# Binder side chains at the surface of ribosomal protein uS9

Bacterial small ribosomal subunit protein uS9 presents a chemically mixed site: a few nonpolar and acidic side chains lie among many arginines and lysines, spread over strands, helices and loops. A binder has to cover this surface while compensating any charges that it takes out of water.

Target sequence: MNVAERYFEGIGRRKTSTARVRIYTGSKASVVNDVPAEEYFDARGEYADVISPLAISGKEKEMYFTAHVVGGGITGQREAVRLGIARALIEMDETLKPDLRKKGLVTRDPRMVERKKYNRRKARKKPQFSKR

The starting design is a 78-residue minibinder with three helices: ELSDDELVLAMYYKLKDIMKEYREEYGNDELMDKVYDEAMDDFMKMVEEMIKNGGREGLEELYENMDEYVEELIEKNQ

Folding the sequences together gives this model.
């Protein structure tokens, strides 16, 4: 079967924290760095804050997430994961974007336009040294 | 010049765009899923190294050479 519906993915950055987040349909426990998310963010209110994009979107009970987070302290990581969840939801359903933005859960378009888009050569299978 | 935050985001979206092109070219979604997951694991490790050790060189090198890198991963996973 096609793989298009396995997960939706988003990236979140906050301070020095970077989170890659995938959301899935189902009611399994969410995880962060292979640890249950409620244990990873175990201070009162932290977990609820992290999953607020799912709660606001009405998906809290039907979706779970996995996150790989690097860098920063716990506050930055929490916010990075939250932002990653929000961006994954927008990838799933762009109509969620206005509500998520209104609640401050996503602040700007995550896509950066690379100014130096250049012609890429796809002839690398038998390369001469390709010049840039 | 790109800040660290901008570099990480630019890398992420460039990889997604390039993988979309390779999926269309090869037509083998299972292979491309394996390649993407491996590339993303390497990307996250490079981001972690940048944060811990300060150097951006690995990320910048990957950014400049992403097509070659992906093609090597495709060869590896065939």
């Amino acid at each position: 079967m096609n793989v298009a519906e396995r997960y939706f993915e988003g990236i979140g950055r906050r301070k020095t924290s970077t989170a890659r987040v995938r959301i899935y349909t189902g009611s399994k426990a969410s995880v962060v760095n292979d640890v249950p998310a409620e244990e990873y963010f175990d201070a009162r209110g932290e977990y609820a804050d992290v999953i607020s994009p799912l709660a606001i979107s009405g998906k809290e009970k039907e979706m779970y997430f996995t996150a790989h987070v690097v860098g920063g302290g716990i506050t930055g990581q929490r916010e990075a994961v939250r932002l990653g969840i929000a961006r994954a939801l927008i990838e799933m359903d762009e109509t969620l974007k206005p509500d998520l933005r209104k609640k401050g859960l996503v602040t700007r378009d995550p896509r950066m336009v690379e100014r130096k888009k250049y012609n890429r050569r796809k002839a690398r299978k038998k390369p001469q040294f390709s010049k840039r | 010049e790109l800040s660290d935050d901008e570099l990480v985001l630019a890398m992420y979206y460039k990889l997604k765009d390039i993988m979309k092109e390779y999926r269309e070219e090869y037509g083998n979604d299972e292979l491309m899923d394996k390649v993407y997951d491996e590339a993303m694991d390497d990307f996250m490790k490079m981001v972690e190294e940048m944060i811990k050790n300060g150097g951006r060189e690995g990320l910048e090198e990957l950014y400049e050479n992403m097509d070659e890198y992906v093609e090597e991963l495709i060869e590896k996973n065939q």

Every structure and binding effect described here is computed, not measured. Each variant is built on, and compared with, the best design so far, called the reference.

## G27D

Binder Gly27 lies in the loop after helix 1 and has no stable contact with the target. Introducing G27D decreases predicted affinity. Aspartate makes no stable contact either, but the pose shifts and binder Glu21 loses its salt bridge to target Arg120. The loop may need the backbone freedom of glycine, which is retained.

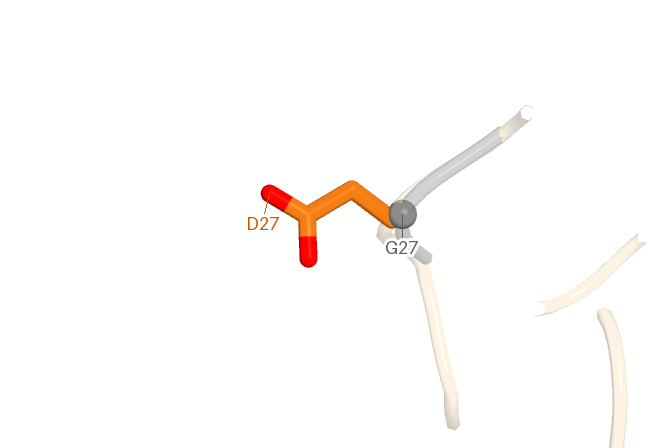
G27D, with the old binder laid onto the new pose, the old residue gray and the new one orange; target residues, otherwise blue, are too distant to appear. Each close-up shows one of several predicted models, with close polar atoms joined by dashes; a bond that most other predictions lack is treated as absent in the text.

## E6D+L9I+E48D

In binder helix 1, Glu6 has no steady partner and Leu9 rests on target Ile11; in helix 2, Glu48 lies against target Val70. With the three changes together, predicted binding improves, and this variant becomes the reference.

Binder Ile9 reaches both Ile11 and Pro110 of the target, Asp6 grazes target Val113, and Asp48 stays on Val70. The pose moves, pairing binder Asp41 with target Arg20 and separating binder Glu21 from target Arg120. Broader nonpolar packing may help, but no single change can take the credit.

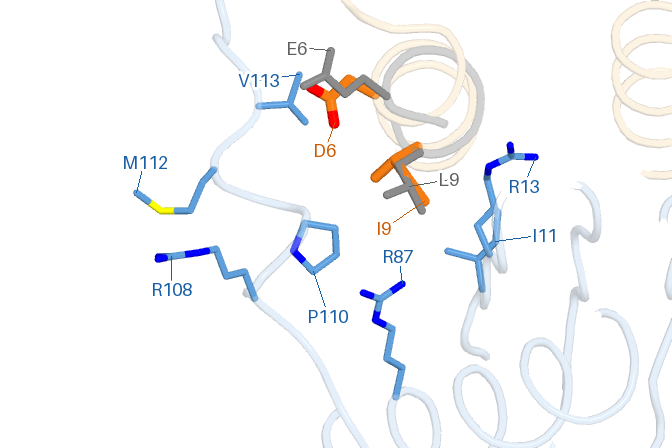
L9I and E6D near target Ile11, Pro110 and Val113.

## E64D

Binder Glu64, in helix 3, only brushes target Arg124. Predicted binding after E64D is on par with that of the reference, which stands. The pose shifts and the shorter acid has no lasting contact, suggesting that the marginal one contributes little.

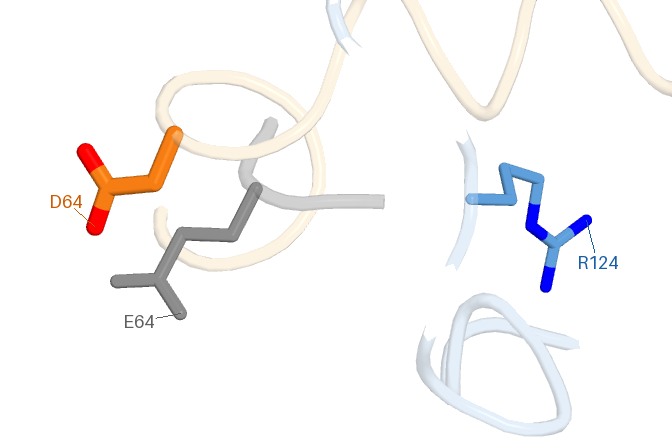
E64D with target Arg124.

## E64G

This change removes the same binder side chain, lightly touching target Arg124, altogether. Introducing E64G leaves computed affinity about the same, so it is not kept. Glycine has no partner; in a shifted pose, binder Glu75 pairs with target Lys126 while binder Leu2 leaves target Val113. Position 64 seems to matter little in this reference.

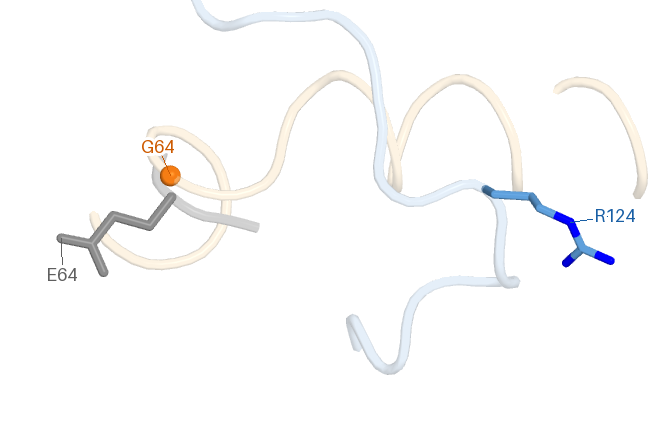
E64G with target Arg124.

## I9Y+Y36M+Y63Q

Binder Ile9 sits on target Ile11 and Pro110, Tyr36 in helix 2 hydrogen-bonds to target Glu9, and Tyr63 in helix 3 contacts target Lys117 and Tyr118. When all three change, modelled binding holds, and the reference stays.

The pose shifts, and binder Tyr9 adds hydrogen bonds to target Arg87 and the Arg13 backbone. Binder Met36 hardly reaches Glu9, while Gln63 hydrogen-bonds to target Tyr118 but leaves Lys117. Gains and losses may cancel.

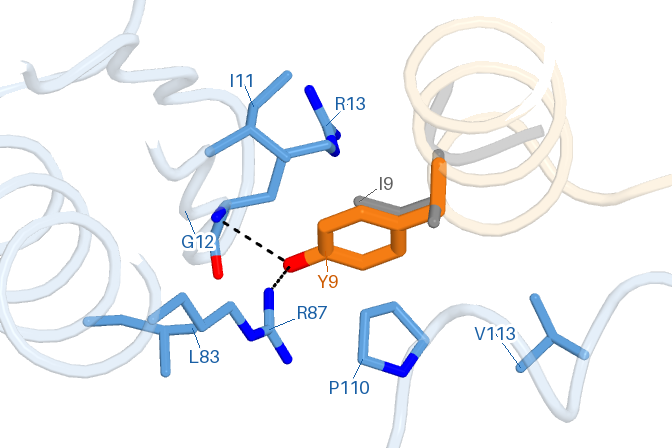
I9Y among target Ile11, Arg13, Arg87 and Pro110.

## I9V+D37E+E68A

Binder Ile9 spans target Ile11 and Pro110, Asp37 in helix 2 pairs with target Arg22, and Glu68 in helix 3 grazes target Lys125. Predicted binding after these changes matches the reference, and none is kept.

In a shifted pose, binder Val9 touches only Pro110, Glu37 preserves the salt bridge, and Ala68 has no partner. Binder Asp41 also parts from target Arg20. The interface apparently tolerates these losses in combination.

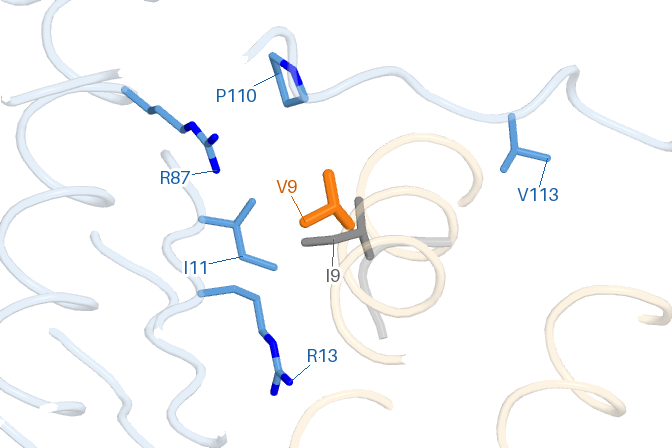
I9V near target Ile11 and Pro110.

## D67E

Binder Asp67, in helix 3, has no persistent target contact in this reference. Introducing D67E leaves predicted affinity essentially unchanged, and aspartate stays. Glutamate just reaches target Arg120; keeping the charge without forming a firm pair plausibly makes little difference.

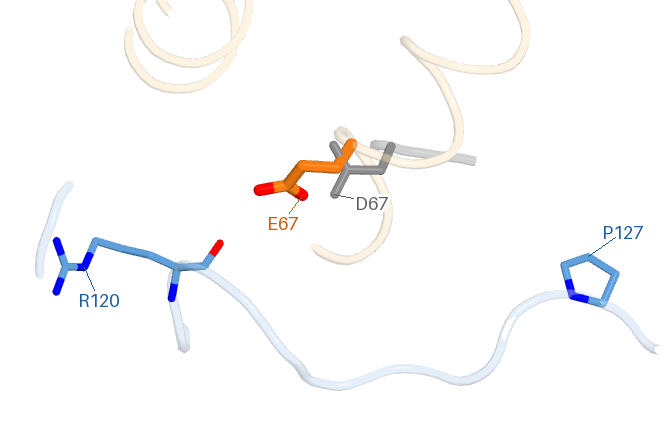
D67E with target Arg120 and Pro127.

## A10L

Binder Ala10, in helix 1, makes glancing contact with target Val113. With A10L, computed binding improves, and the change is carried forward.

Leucine settles against target Pro110 and Arg111. Elsewhere, binder Asp6 meets target Pro110, binder Tyr12 meets target Arg20, and binder Glu21 pairs with target Arg121. The larger nonpolar side chain probably fills space that alanine leaves open, since a proline ring and an arginine stem both offer hydrocarbon surface.

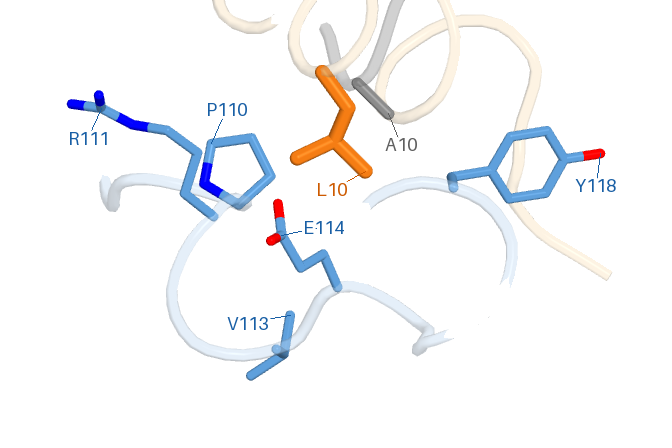
A10L among target Pro110, Arg111, Val113, Glu114 and Tyr118.

## E64D in the Leu10 background

Binder Glu64 now lightly touches target Lys122. Predicted binding after E64D is better than that of the reference, which this variant replaces.

Binder Asp64 forms a salt bridge with target Arg120, and binder Tyr12 gains contact with target Gly10, although contacts from binder Leu7 and Tyr63 are lost. The same change is neutral before A10L, so Leu10 probably favors an arrangement in which the short acid can meet the arginine. A neutral change can deserve another look once the interface alters.

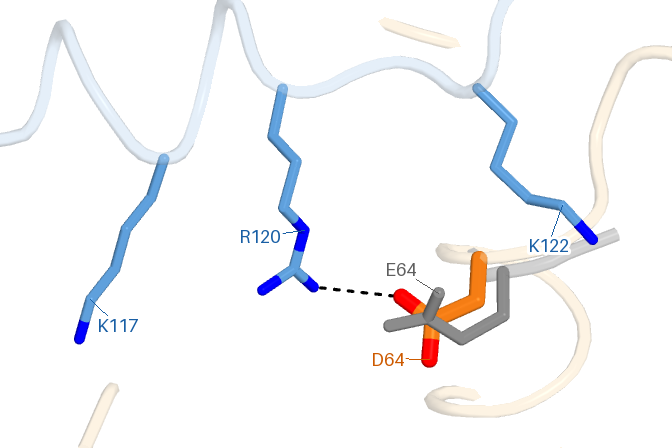
E64D with target Lys117, Arg120 and Lys122.

## M40W

Binder Met40, in helix 2, lies against target Arg20. Introducing M40W leaves expected affinity about level, and methionine stays. Tryptophan keeps that contact and hydrogen-bonds to target His68. Arg20 gains binder Asp37 but loses binder Tyr12 and Asp41, and binder Phe43 leaves target Ile11. The large ring seems to trade interactions with no net benefit.

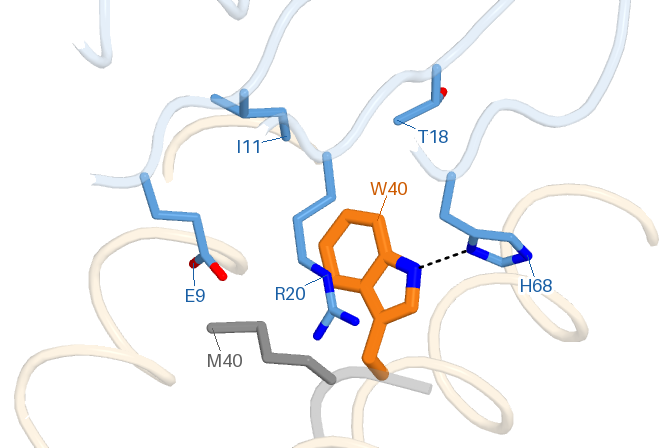
M40W near target Ile11, Arg20 and His68.

## D67W

Binder Asp67 now forms a salt bridge with target Arg121 and lies against Arg124. With D67W, predicted binding worsens sharply, and the change is dropped. Tryptophan rests instead on target Lys125, Lys126 and Pro127. The pose shifts, and binder Tyr12, Tyr13 and Lys14 lose contacts. Replacing a paired charge with a bulky ring likely disturbs the fit well beyond helix 3.

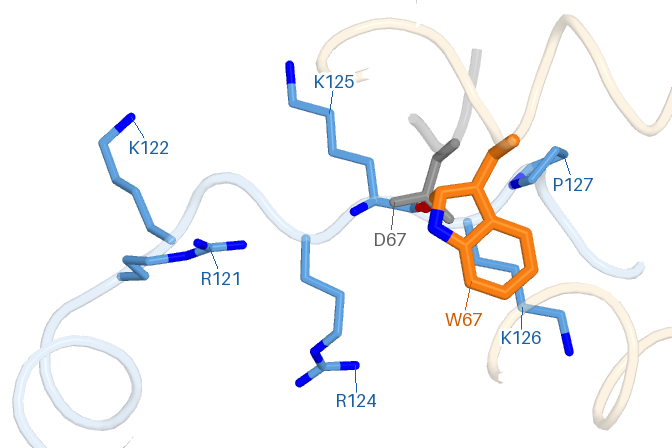
D67W with target Arg121, Arg124, Lys125, Lys126 and Pro127.

## D17S+E25D+D64T

In binder helix 1, Asp17 hydrogen-bonds to target Tyr118 and Glu25 pairs with target Arg124; in helix 3, Asp64 pairs with target Arg120. Modelled binding after these changes is far worse than that of the reference, which stands.

None of the new residues holds a contact, and binder Glu71 also loses its salt bridge to Arg124. Removing two acids and shortening another probably loosens the hold on this basic stretch, though the variant cannot apportion the loss.

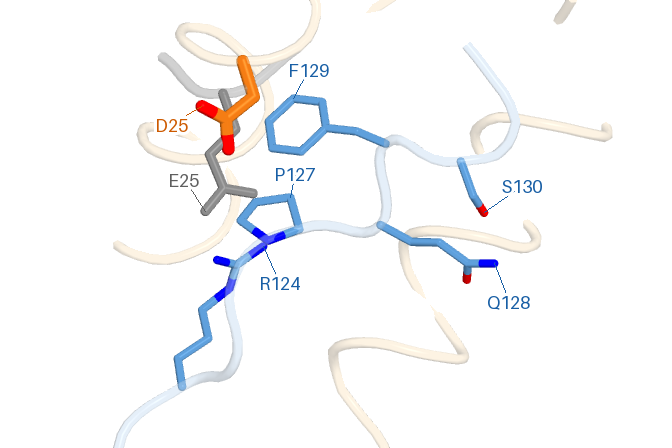
E25D near target Arg124, Pro127 and Gln128.

## I51L

Binder Ile51, in helix 2, touches target Thr16. Introducing I51L has no clear effect on predicted affinity, and it is not kept. Leucine makes the same contact, suggesting that the branching of the side chain matters little here.

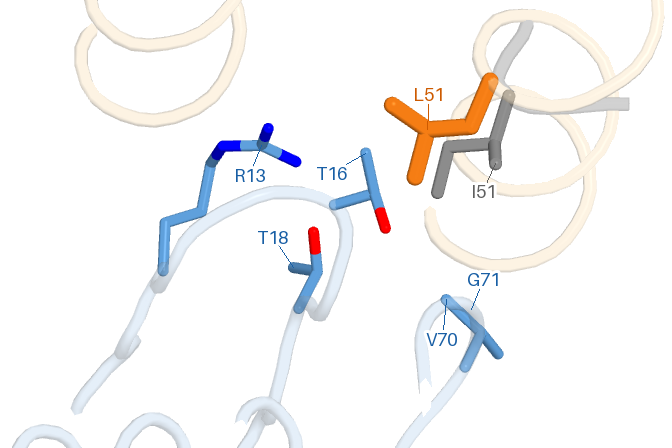
I51L near target Arg13, Thr16 and Thr18.

## E25D

Binder Glu25, the salt-bridge partner of target Arg124, is now shortened on its own. Computed binding worsens, so glutamate stays. Aspartate keeps the bridge and touches target Pro127, but binder Glu71 again loses Arg124. The longer side chain may hold that arginine where both acids can reach it. The loss is smaller than with D17S+E25D+D64T, suggesting that one or both of the other changes also carry a cost.

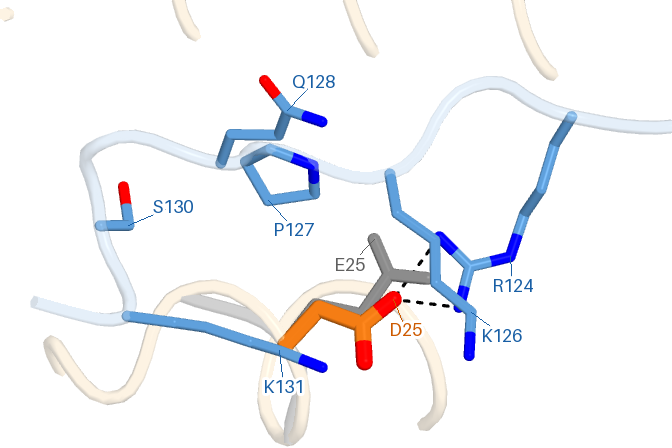
E25D with target Arg124, Lys126, Pro127 and Gln128.

## Y12Q

Binder Tyr12, in helix 1, hydrogen-bonds to target Glu9 and covers target Glu9, Gly10, Ile11 and Arg20. Predicted binding after Y12Q falls far below that of the reference, and tyrosine stays. The variant cannot be placed reliably on the target, so its contacts are unknown. Glutamine can form hydrogen bonds, but presumably cannot replace a broad ring lying across the strands.

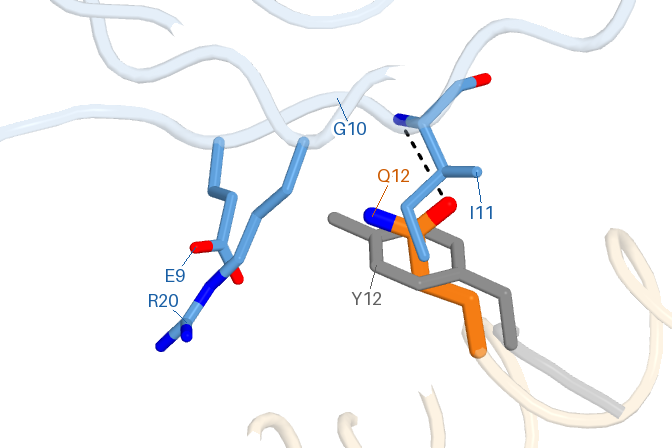
Y12Q with target Glu9, Gly10, Ile11 and Arg20.

## Y22T

Binder Tyr22, in helix 1, lies against target Arg124 and hydrogen-bonds to it. Introducing Y22T greatly decreases predicted affinity, and it is discarded. Threonine finds no steady partner. As the pose moves, binder Leu10 leaves target Pro110 and Tyr118, and binder Lys14 releases the backbone of target Arg120. The reach of tyrosine may help to position this whole target segment.

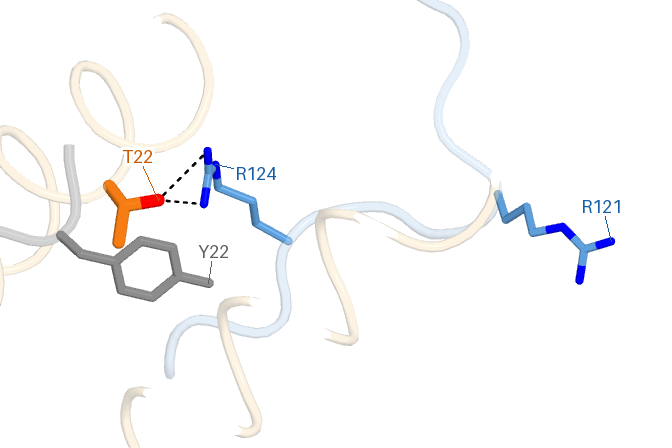
Y22T with target Arg121 and Arg124.

## D67Y

Binder Asp67 pairs with target Arg121 and touches Arg124. With D67Y, modelled binding is much weaker, and the reference stands. Tyrosine merely skims target Lys122, the pose shifts, and binder Leu10 and Tyr12 lose some packing. Both aromatic replacements remove charge and add bulk, so either could be responsible; the tolerated glutamate keeps the charge, although in an earlier reference.

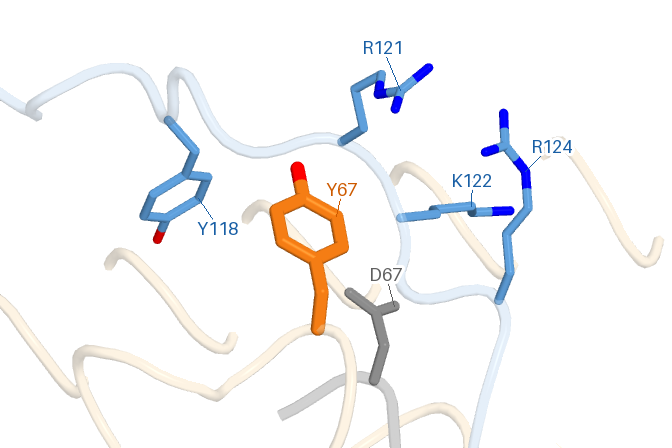
D67Y with target Tyr118, Arg121, Lys122 and Arg124.

## K16R

Binder Lys16, in helix 1, pairs with target Glu91 and hydrogen-bonds to the backbone of target Glu9. Predicted binding after K16R is on par with the reference, so lysine stays. Arginine reproduces both interactions, which suggests that either long, positive side chain serves.

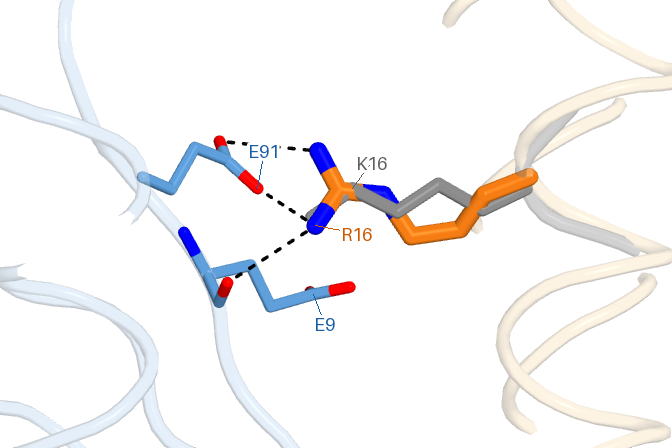
K16R with target Glu9 and Glu91.

## I51D

Binder Ile51 offers a nonpolar contact to target Thr16. Introducing I51D increases predicted affinity, and the change is kept. Aspartate still touches Thr16 and adds a salt bridge to target Arg13, although binder Phe43 leaves target Ile11. The gain likely comes from a charge pair that neither isoleucine nor leucine can form.

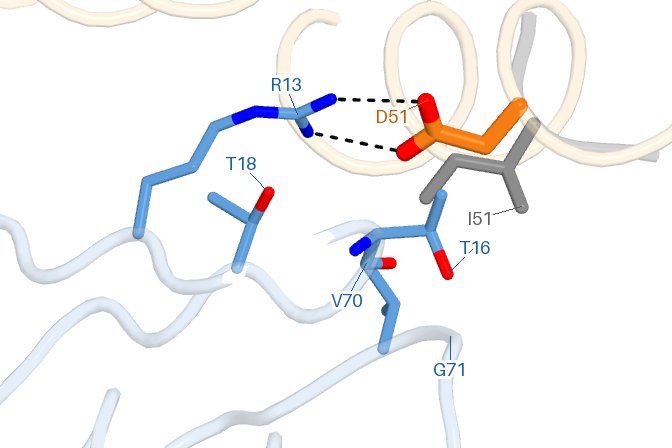
I51D near target Arg13, Thr16 and Thr18.

## E6D+L9I+A10L+E48D+I51D+E64D

The best design carries these changes. Its predicted binding is far better than that of the starting design, and its interface is modelled with confidence.

Final sequence: ELSDDDLVILMYYKLKDIMKEYREEYGNDELMDKVYDEAMDDFMKMVDEMDKNGGREGLEELYDNMDEYVEELIEKNQ

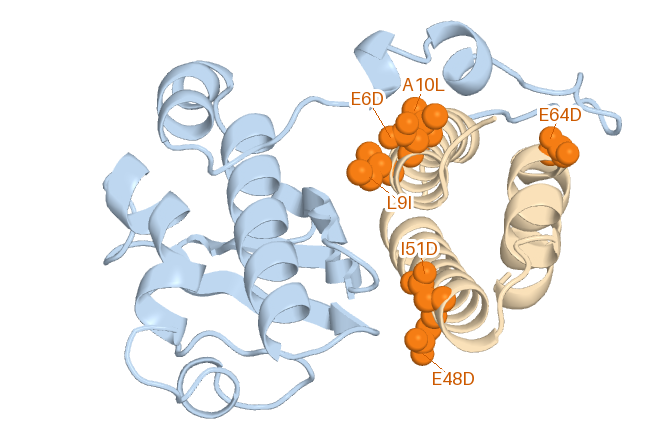
The final complex, with the target pale blue, the binder pale orange and side chains that differ from the start as orange spheres.

## What uS9 wants from a binder

The predictions favor a packed center on binder helix 1: tyrosine at 12 across the target strands, and leucine rather than alanine at 10 against target Pro110 and Arg111. Binder Ile9 adds to this patch, though other side chains are tolerated there in combined variants. Binder Met44 also covers the strands, but its importance is untested.

Around that center, they favor acids placed to meet target arginines: binder Asp51 for Arg13, Asp64 for Arg120, Asp67 for Arg121, and the longer Glu25 for Arg124, supported by binder Tyr22. Binder position 16 faces target Glu91 and accepts lysine or arginine.

They disfavor aromatic rings at binder position 67, smaller polar residues in place of Tyr12 or Tyr22, shortening Glu25, and aspartate in place of loop Gly27. Extra bulk at 40 brings no predicted gain. Even on this basic target, added negative charge is expected to help only where it reaches a partner.